Designing a Helical Minibinder Against a Bacteriocin Immunity Protein

The site poses a problem of mixed chemistry: leucines and aromatic rings lie among lysines, a glutamate and a loop with available backbone groups. A binder has to cover the nonpolar surface without stranding polar groups away from water. The target is a bacteriocin immunity protein from Loigolactobacillus rennini, possibly a single domain of it, and the binder has 73 residues. All structures and effects on binding here are presumably reasonable guesses from computation, and none has been measured.

Target sequence: MNKKSNKLFEDISKTYADQQVQNNPEIAKLLLDCGESLQNGDRQQLVCTQLSNGIASYLLGHQFKAPKSVLKLYSQIEKSASTYRGAMSSSIWLNEL

Starting binder: DDEEEVEILFIAAKNILQKLYANSKSEEVKRLARRKLRELSSEEWRQFGVERARELFQDFFEQIEEAAIEEAQ

The binder meets the site with two helices. Its first helix runs along the target's Leu71, Tyr74, Glu78 and Leu60, while its third faces the target loop that carries Gln63, Phe64 and Lys65. Each variant makes one change to the baseline, meaning the best design so far, which is initially the starting binder.

We begin with Ile64→Val in the binder's third helix, where the isoleucine has no lasting contact with the target. Set against the baseline, the variant is predicted to bind less well. Valine makes no lasting contact either, so the interface does not explain the loss. The missing carbon may matter to the binder's own packing.

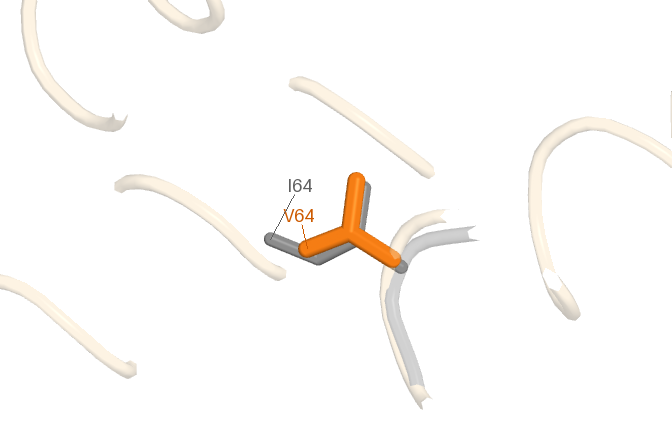
Ile64→Val, with the old side chain gray and the new one orange; target residues, blue in close-ups, are too distant to be drawn here. These views use one predicted model apiece and draw its polar contacts as dashes; the description keeps to bonds found in a majority of the models.

Phe61→Trp enlarges a ring in the third helix that rests against the target's Leu60 and Phe64. This change is expected to weaken the complex. Tryptophan keeps only Leu60, the binder moves, and its Ala13 also parts from Phe64. The larger ring probably cannot be seated the way phenylalanine is.

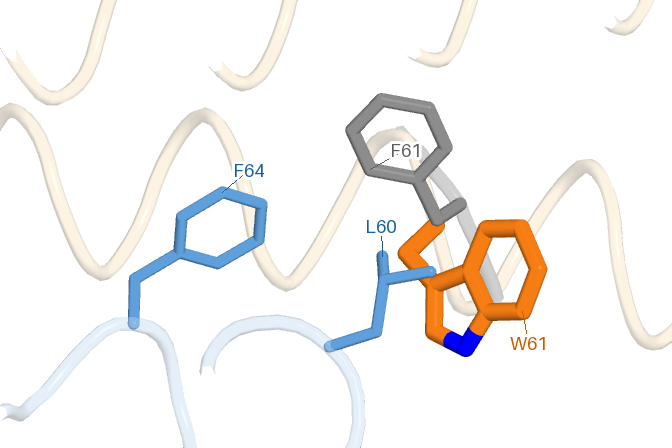
Phe61→Trp beside the target's Leu60 and Phe64.

Ser24→Gly removes a binder loop side chain that does not consistently reach the target. The binder is predicted to bind about as before, and the baseline stays. Glycine adds no contact, and although the binder sits somewhat differently, the serine hydroxyl appears dispensable.

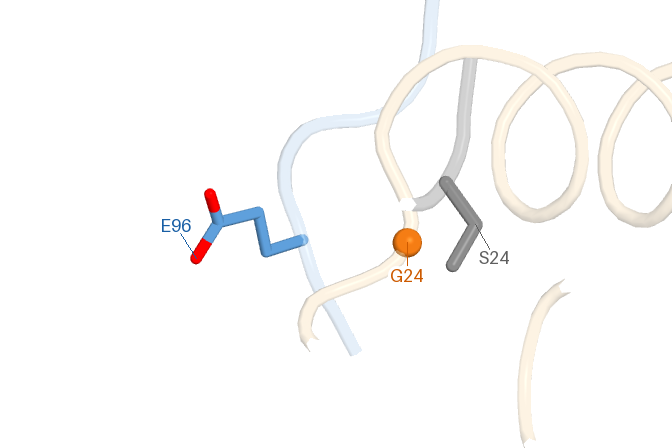
Ser24→Gly, shown with the target's Glu96.

Gln58→Thr changes a third-helix residue that only brushes the target's Leu60, Gln63 and Phe64. Compared with the baseline, its predicted binding is superior. Threonine lies against the target's Gln63 and hydrogen bonds to that residue's backbone. A short side chain has little freedom to lose on binding, which may let it hold a hydroxyl in place where the long glutamine stays loose. Thr58 is carried forward into the new baseline.

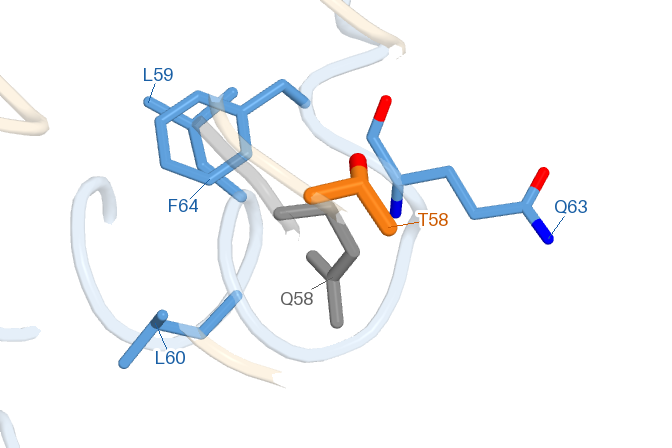
Gln58→Thr among the target's Leu59, Leu60, Gln63 and Phe64.

In the first helix, Leu9→Thr replaces a side chain that bridges the target's Phe64 and Leu71. The complex is expected to be much weaker. Threonine still touches Phe64 but no longer reaches Leu71. It presumably fills this nonpolar space poorly, and it brings a hydroxyl into surroundings that have little to offer one.

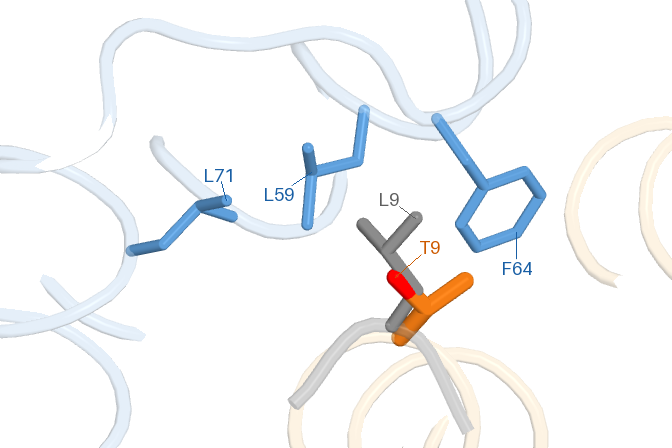
Leu9→Thr with the target's Leu59, Phe64 and Leu71.

Arg54→Gln alters a third-helix residue that hydrogen bonds to the backbone of the target's Phe64 and lies along both Phe64 and Lys65. The model has this binder binding about as readily as the baseline, which is retained. Glutamine gives up Lys65 but keeps the Phe64 contact and the backbone hydrogen bond. Since its amide can donate much as arginine does, the positive charge seems unnecessary.

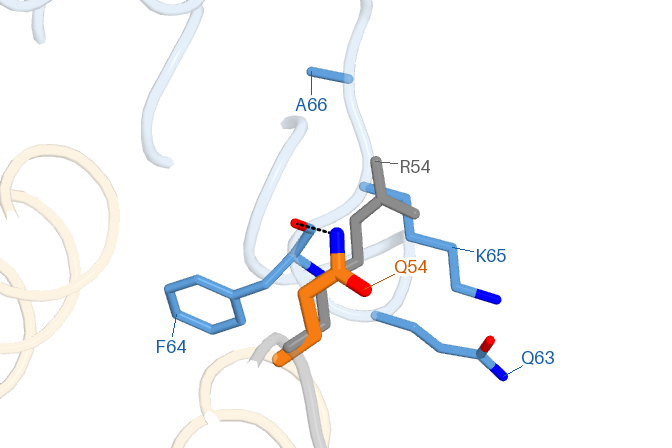
Arg54→Gln beside the target's Gln63, Phe64, Lys65 and Ala66.

Leu9→Trp puts the largest side chain where the binder's leucine spans the target's Phe64 and Leu71. Against the baseline, predicted binding is far inferior. The modelled placement is too uncertain to assign new contacts. Crowding by the double ring is a plausible cause, though only a guess.

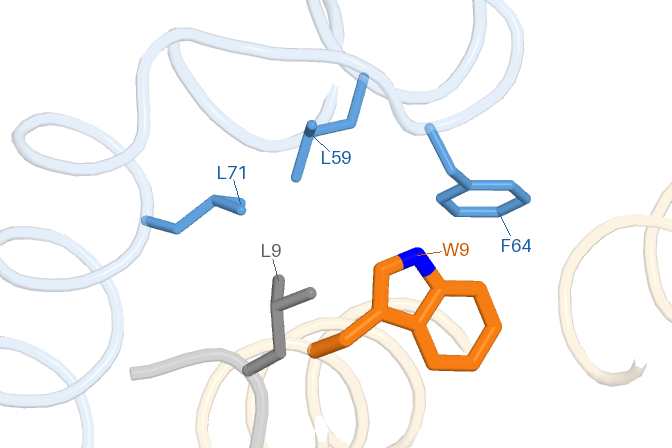
Leu9→Trp, shown with the target's Leu59, Phe64 and Leu71.

Leu9→Phe offers a single ring to the same target residues, Phe64 and Leu71. This is expected to weaken the complex greatly. Phenylalanine touches both, while the binder's Asn15 loses its hydrogen bond to the target's Tyr74, which hardly accounts for so large a loss. Taken together, the variants at this position suggest that nonpolar character is not enough, and that the space suits leucine's particular size and branching.

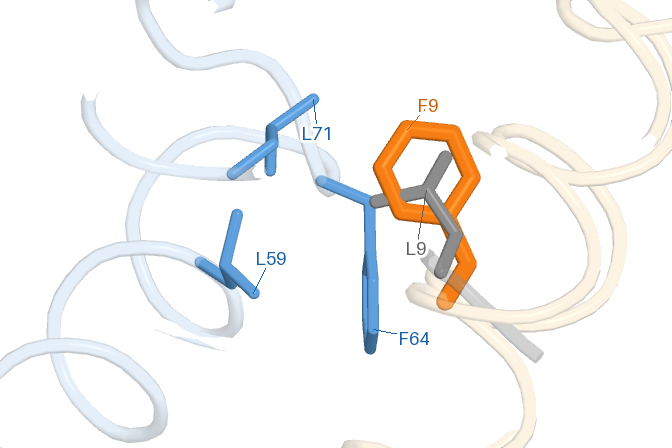
Leu9→Phe near the target's Leu59, Phe64 and Leu71.

Ala12→Gln lengthens a first-helix residue whose methyl group sits against the target's Tyr74. The binder is now predicted to bind far less readily. Glutamine keeps Tyr74 and extends to the target's Leu59, so reaching more of the target does not guarantee a gain. A likely explanation is that a polar amide is being pushed into a tight, mostly nonpolar space.

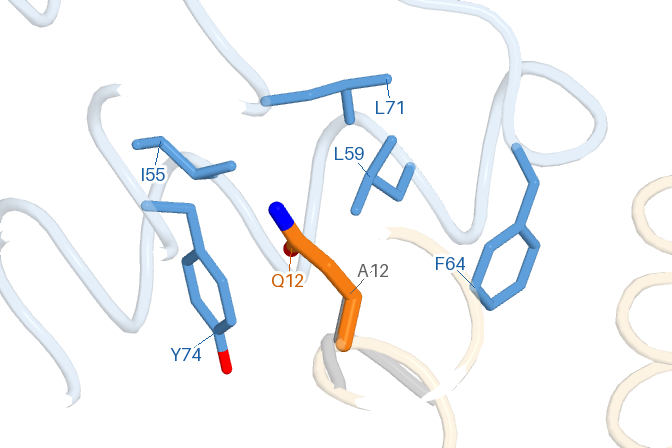
Ala12→Gln among the target's Ile55, Leu59, Phe64, Leu71 and Tyr74.

Phe61→Met exchanges the binder's ring against the target's Leu60 and Phe64 for a flexible chain. Its computed binding falls below that of the baseline. Methionine maintains both contacts, but the binder is repositioned. With tryptophan also disfavored, we can infer that this spot prefers a flat, rigid side chain of phenylalanine's dimensions.

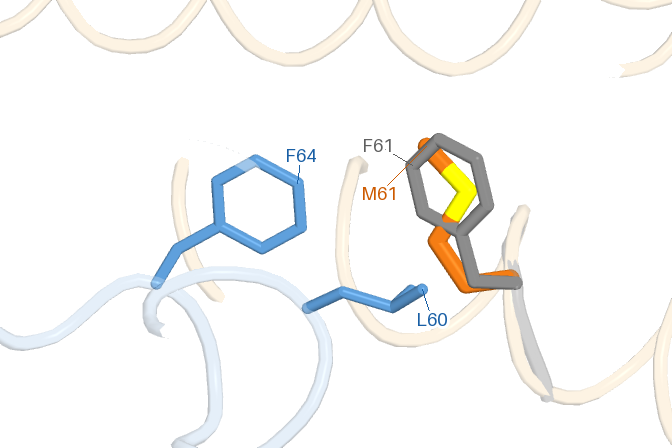
Phe61→Met beside the target's Leu60 and Phe64.

Arg54→Val places a short, branched hydrocarbon where the binder's arginine touches the target's Phe64 and Lys65 and bonds to the Phe64 backbone. A much weaker complex is expected. Valine still touches Phe64 but cannot make the hydrogen bond. The binder also moves, and its Thr58 no longer rests against the target's Gln63. Glutamine kept that bond and was tolerated, so the position probably needs a donor with enough reach, although valine's poor fit in helices may contribute.

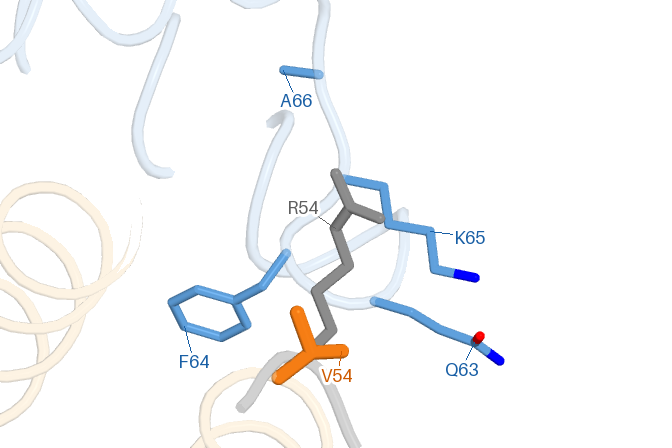
Arg54→Val with the target's Gln63, Phe64, Lys65 and Ala66.

Phe57→Lys replaces a third-helix ring that lies against the target's Phe64. The binder is predicted to bind much less readily. Lysine finds no stable partner on the target, and the interface rearranges. The binder's Ala13 leaves Phe64, Arg54 loses its backbone hydrogen bond, and Leu9 trades the target's Leu71 for Leu59. New contacts, from the binder's Ile16 to Phe64 and its Glu65 to Leu60, evidently do not compensate. A charged chain is probably a poor cover for an aromatic ring here.

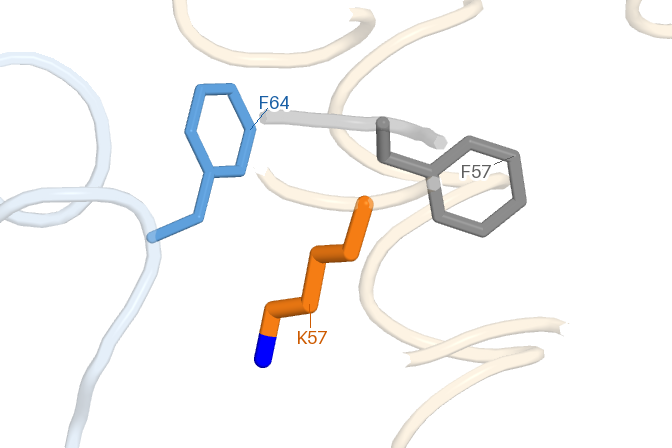
Phe57→Lys, shown with the target's Phe64.

Glu65→Gln removes a negative charge from a third-helix position that has no persistent contact with the target. In the prediction, this variant is essentially indistinguishable from the baseline and is not adopted. Glutamine does not engage the target either, so the charge seems to matter little.

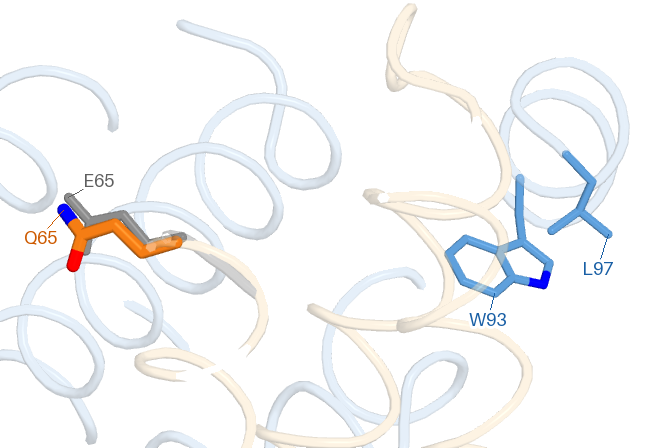
Glu65→Gln, shown with the target's Trp93 and Leu97.

Phe57→Val sets a small nonpolar group in place of the binder's ring against the target's Phe64. The complex is expected to weaken. Valine keeps that contact, but the binder settles differently: its Ala13 loses Phe64, its Ile16 gains it, and its Arg54 reaches the target's Gln63. The loss is smaller than with lysine, which suggests that nonpolar character helps but that valine supplies too little surface.

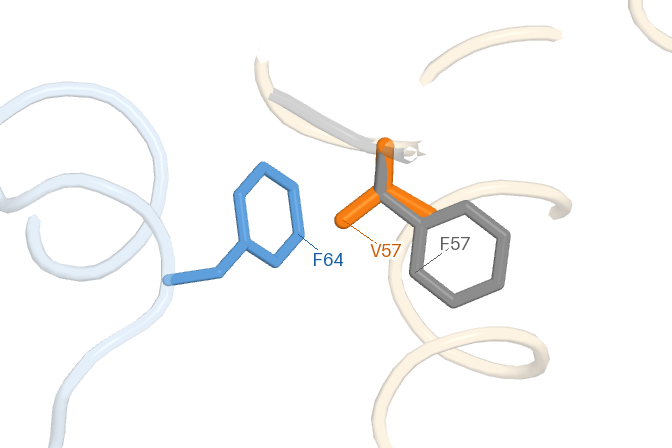
Phe57→Val beside the target's Phe64.

Phe57→Met presents a longer nonpolar chain to the target's Phe64, again in place of the ring. This binder is also predicted to bind less readily. Methionine preserves the contact with no notable rearrangement, so the pattern of contacts does not explain the drop. Across the three replacements, the simplest reading is that ring against ring fits best.

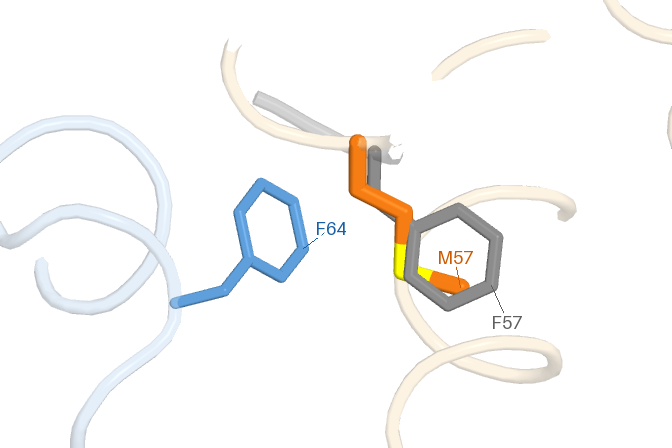
Phe57→Met with the target's Phe64.

Ile8→Leu moves the branch point of a first-helix side chain that touches the target's Leu71 and Ser75. Set against the baseline, the variant has superior predicted binding. Leucine keeps Leu71 and exchanges Ser75 for the target's Lys68 and Lys72, whose hydrocarbon stems can serve as nonpolar surface. The binder's Glu4 now forms salt bridges with both lysines. Meanwhile, the binder's Glu5 leaves Leu71, and its Asn15 loses hydrogen bonds to the target's Tyr74 and Glu78. The new packing and charge pairing probably outweigh those losses, perhaps helped by leucine's greater preference for helices. Leu8 is carried forward.

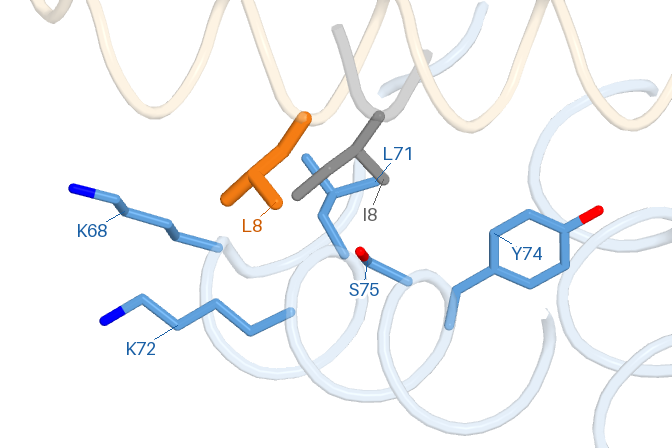
Ile8→Leu among the target's Lys68, Leu71, Lys72, Tyr74 and Ser75.

The best design overall combines Gln58→Thr with Ile8→Leu. It is predicted to bind better than the starting binder, and its interface is modelled with confidence.

Final binder: DDEEEVELLFIAAKNILQKLYANSKSEEVKRLARRKLRELSSEEWRQFGVERARELFTDFFEQIEEAAIEEAQ

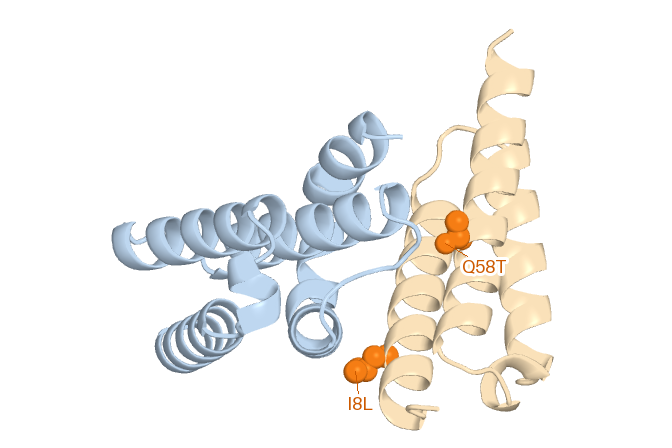
The whole final complex, with the target pale blue, the binder pale orange and the side chains that differ from the start as orange spheres.

The predictions favor a binder that surrounds the target's Phe64 with closely fitted nonpolar side chains: leucine at binder position 9, also reaching the target's Leu71, and phenylalanines at 57 and 61, the latter also covering the target's Leu60. They favor a small alanine at 12 against the target's Tyr74, and leucine at 8 against its Lys68, Leu71 and Lys72, with the binder's Glu4 paired to the lysines. Along the target's loop, they favor side chains that bond to the backbone, namely arginine or glutamine at binder position 54 and threonine at 58.

Binder positions 24 and 65 appear tolerant, at least of the changes tried, but Ile64 is best kept even though it lies off the interface. The predictions argue against polar or charged groups at 9, 12 and 57, rings at 9, a larger ring at 61, nonaromatic substitutes at 57 or 61, and a side chain at 54 that cannot hydrogen bond to the target's loop.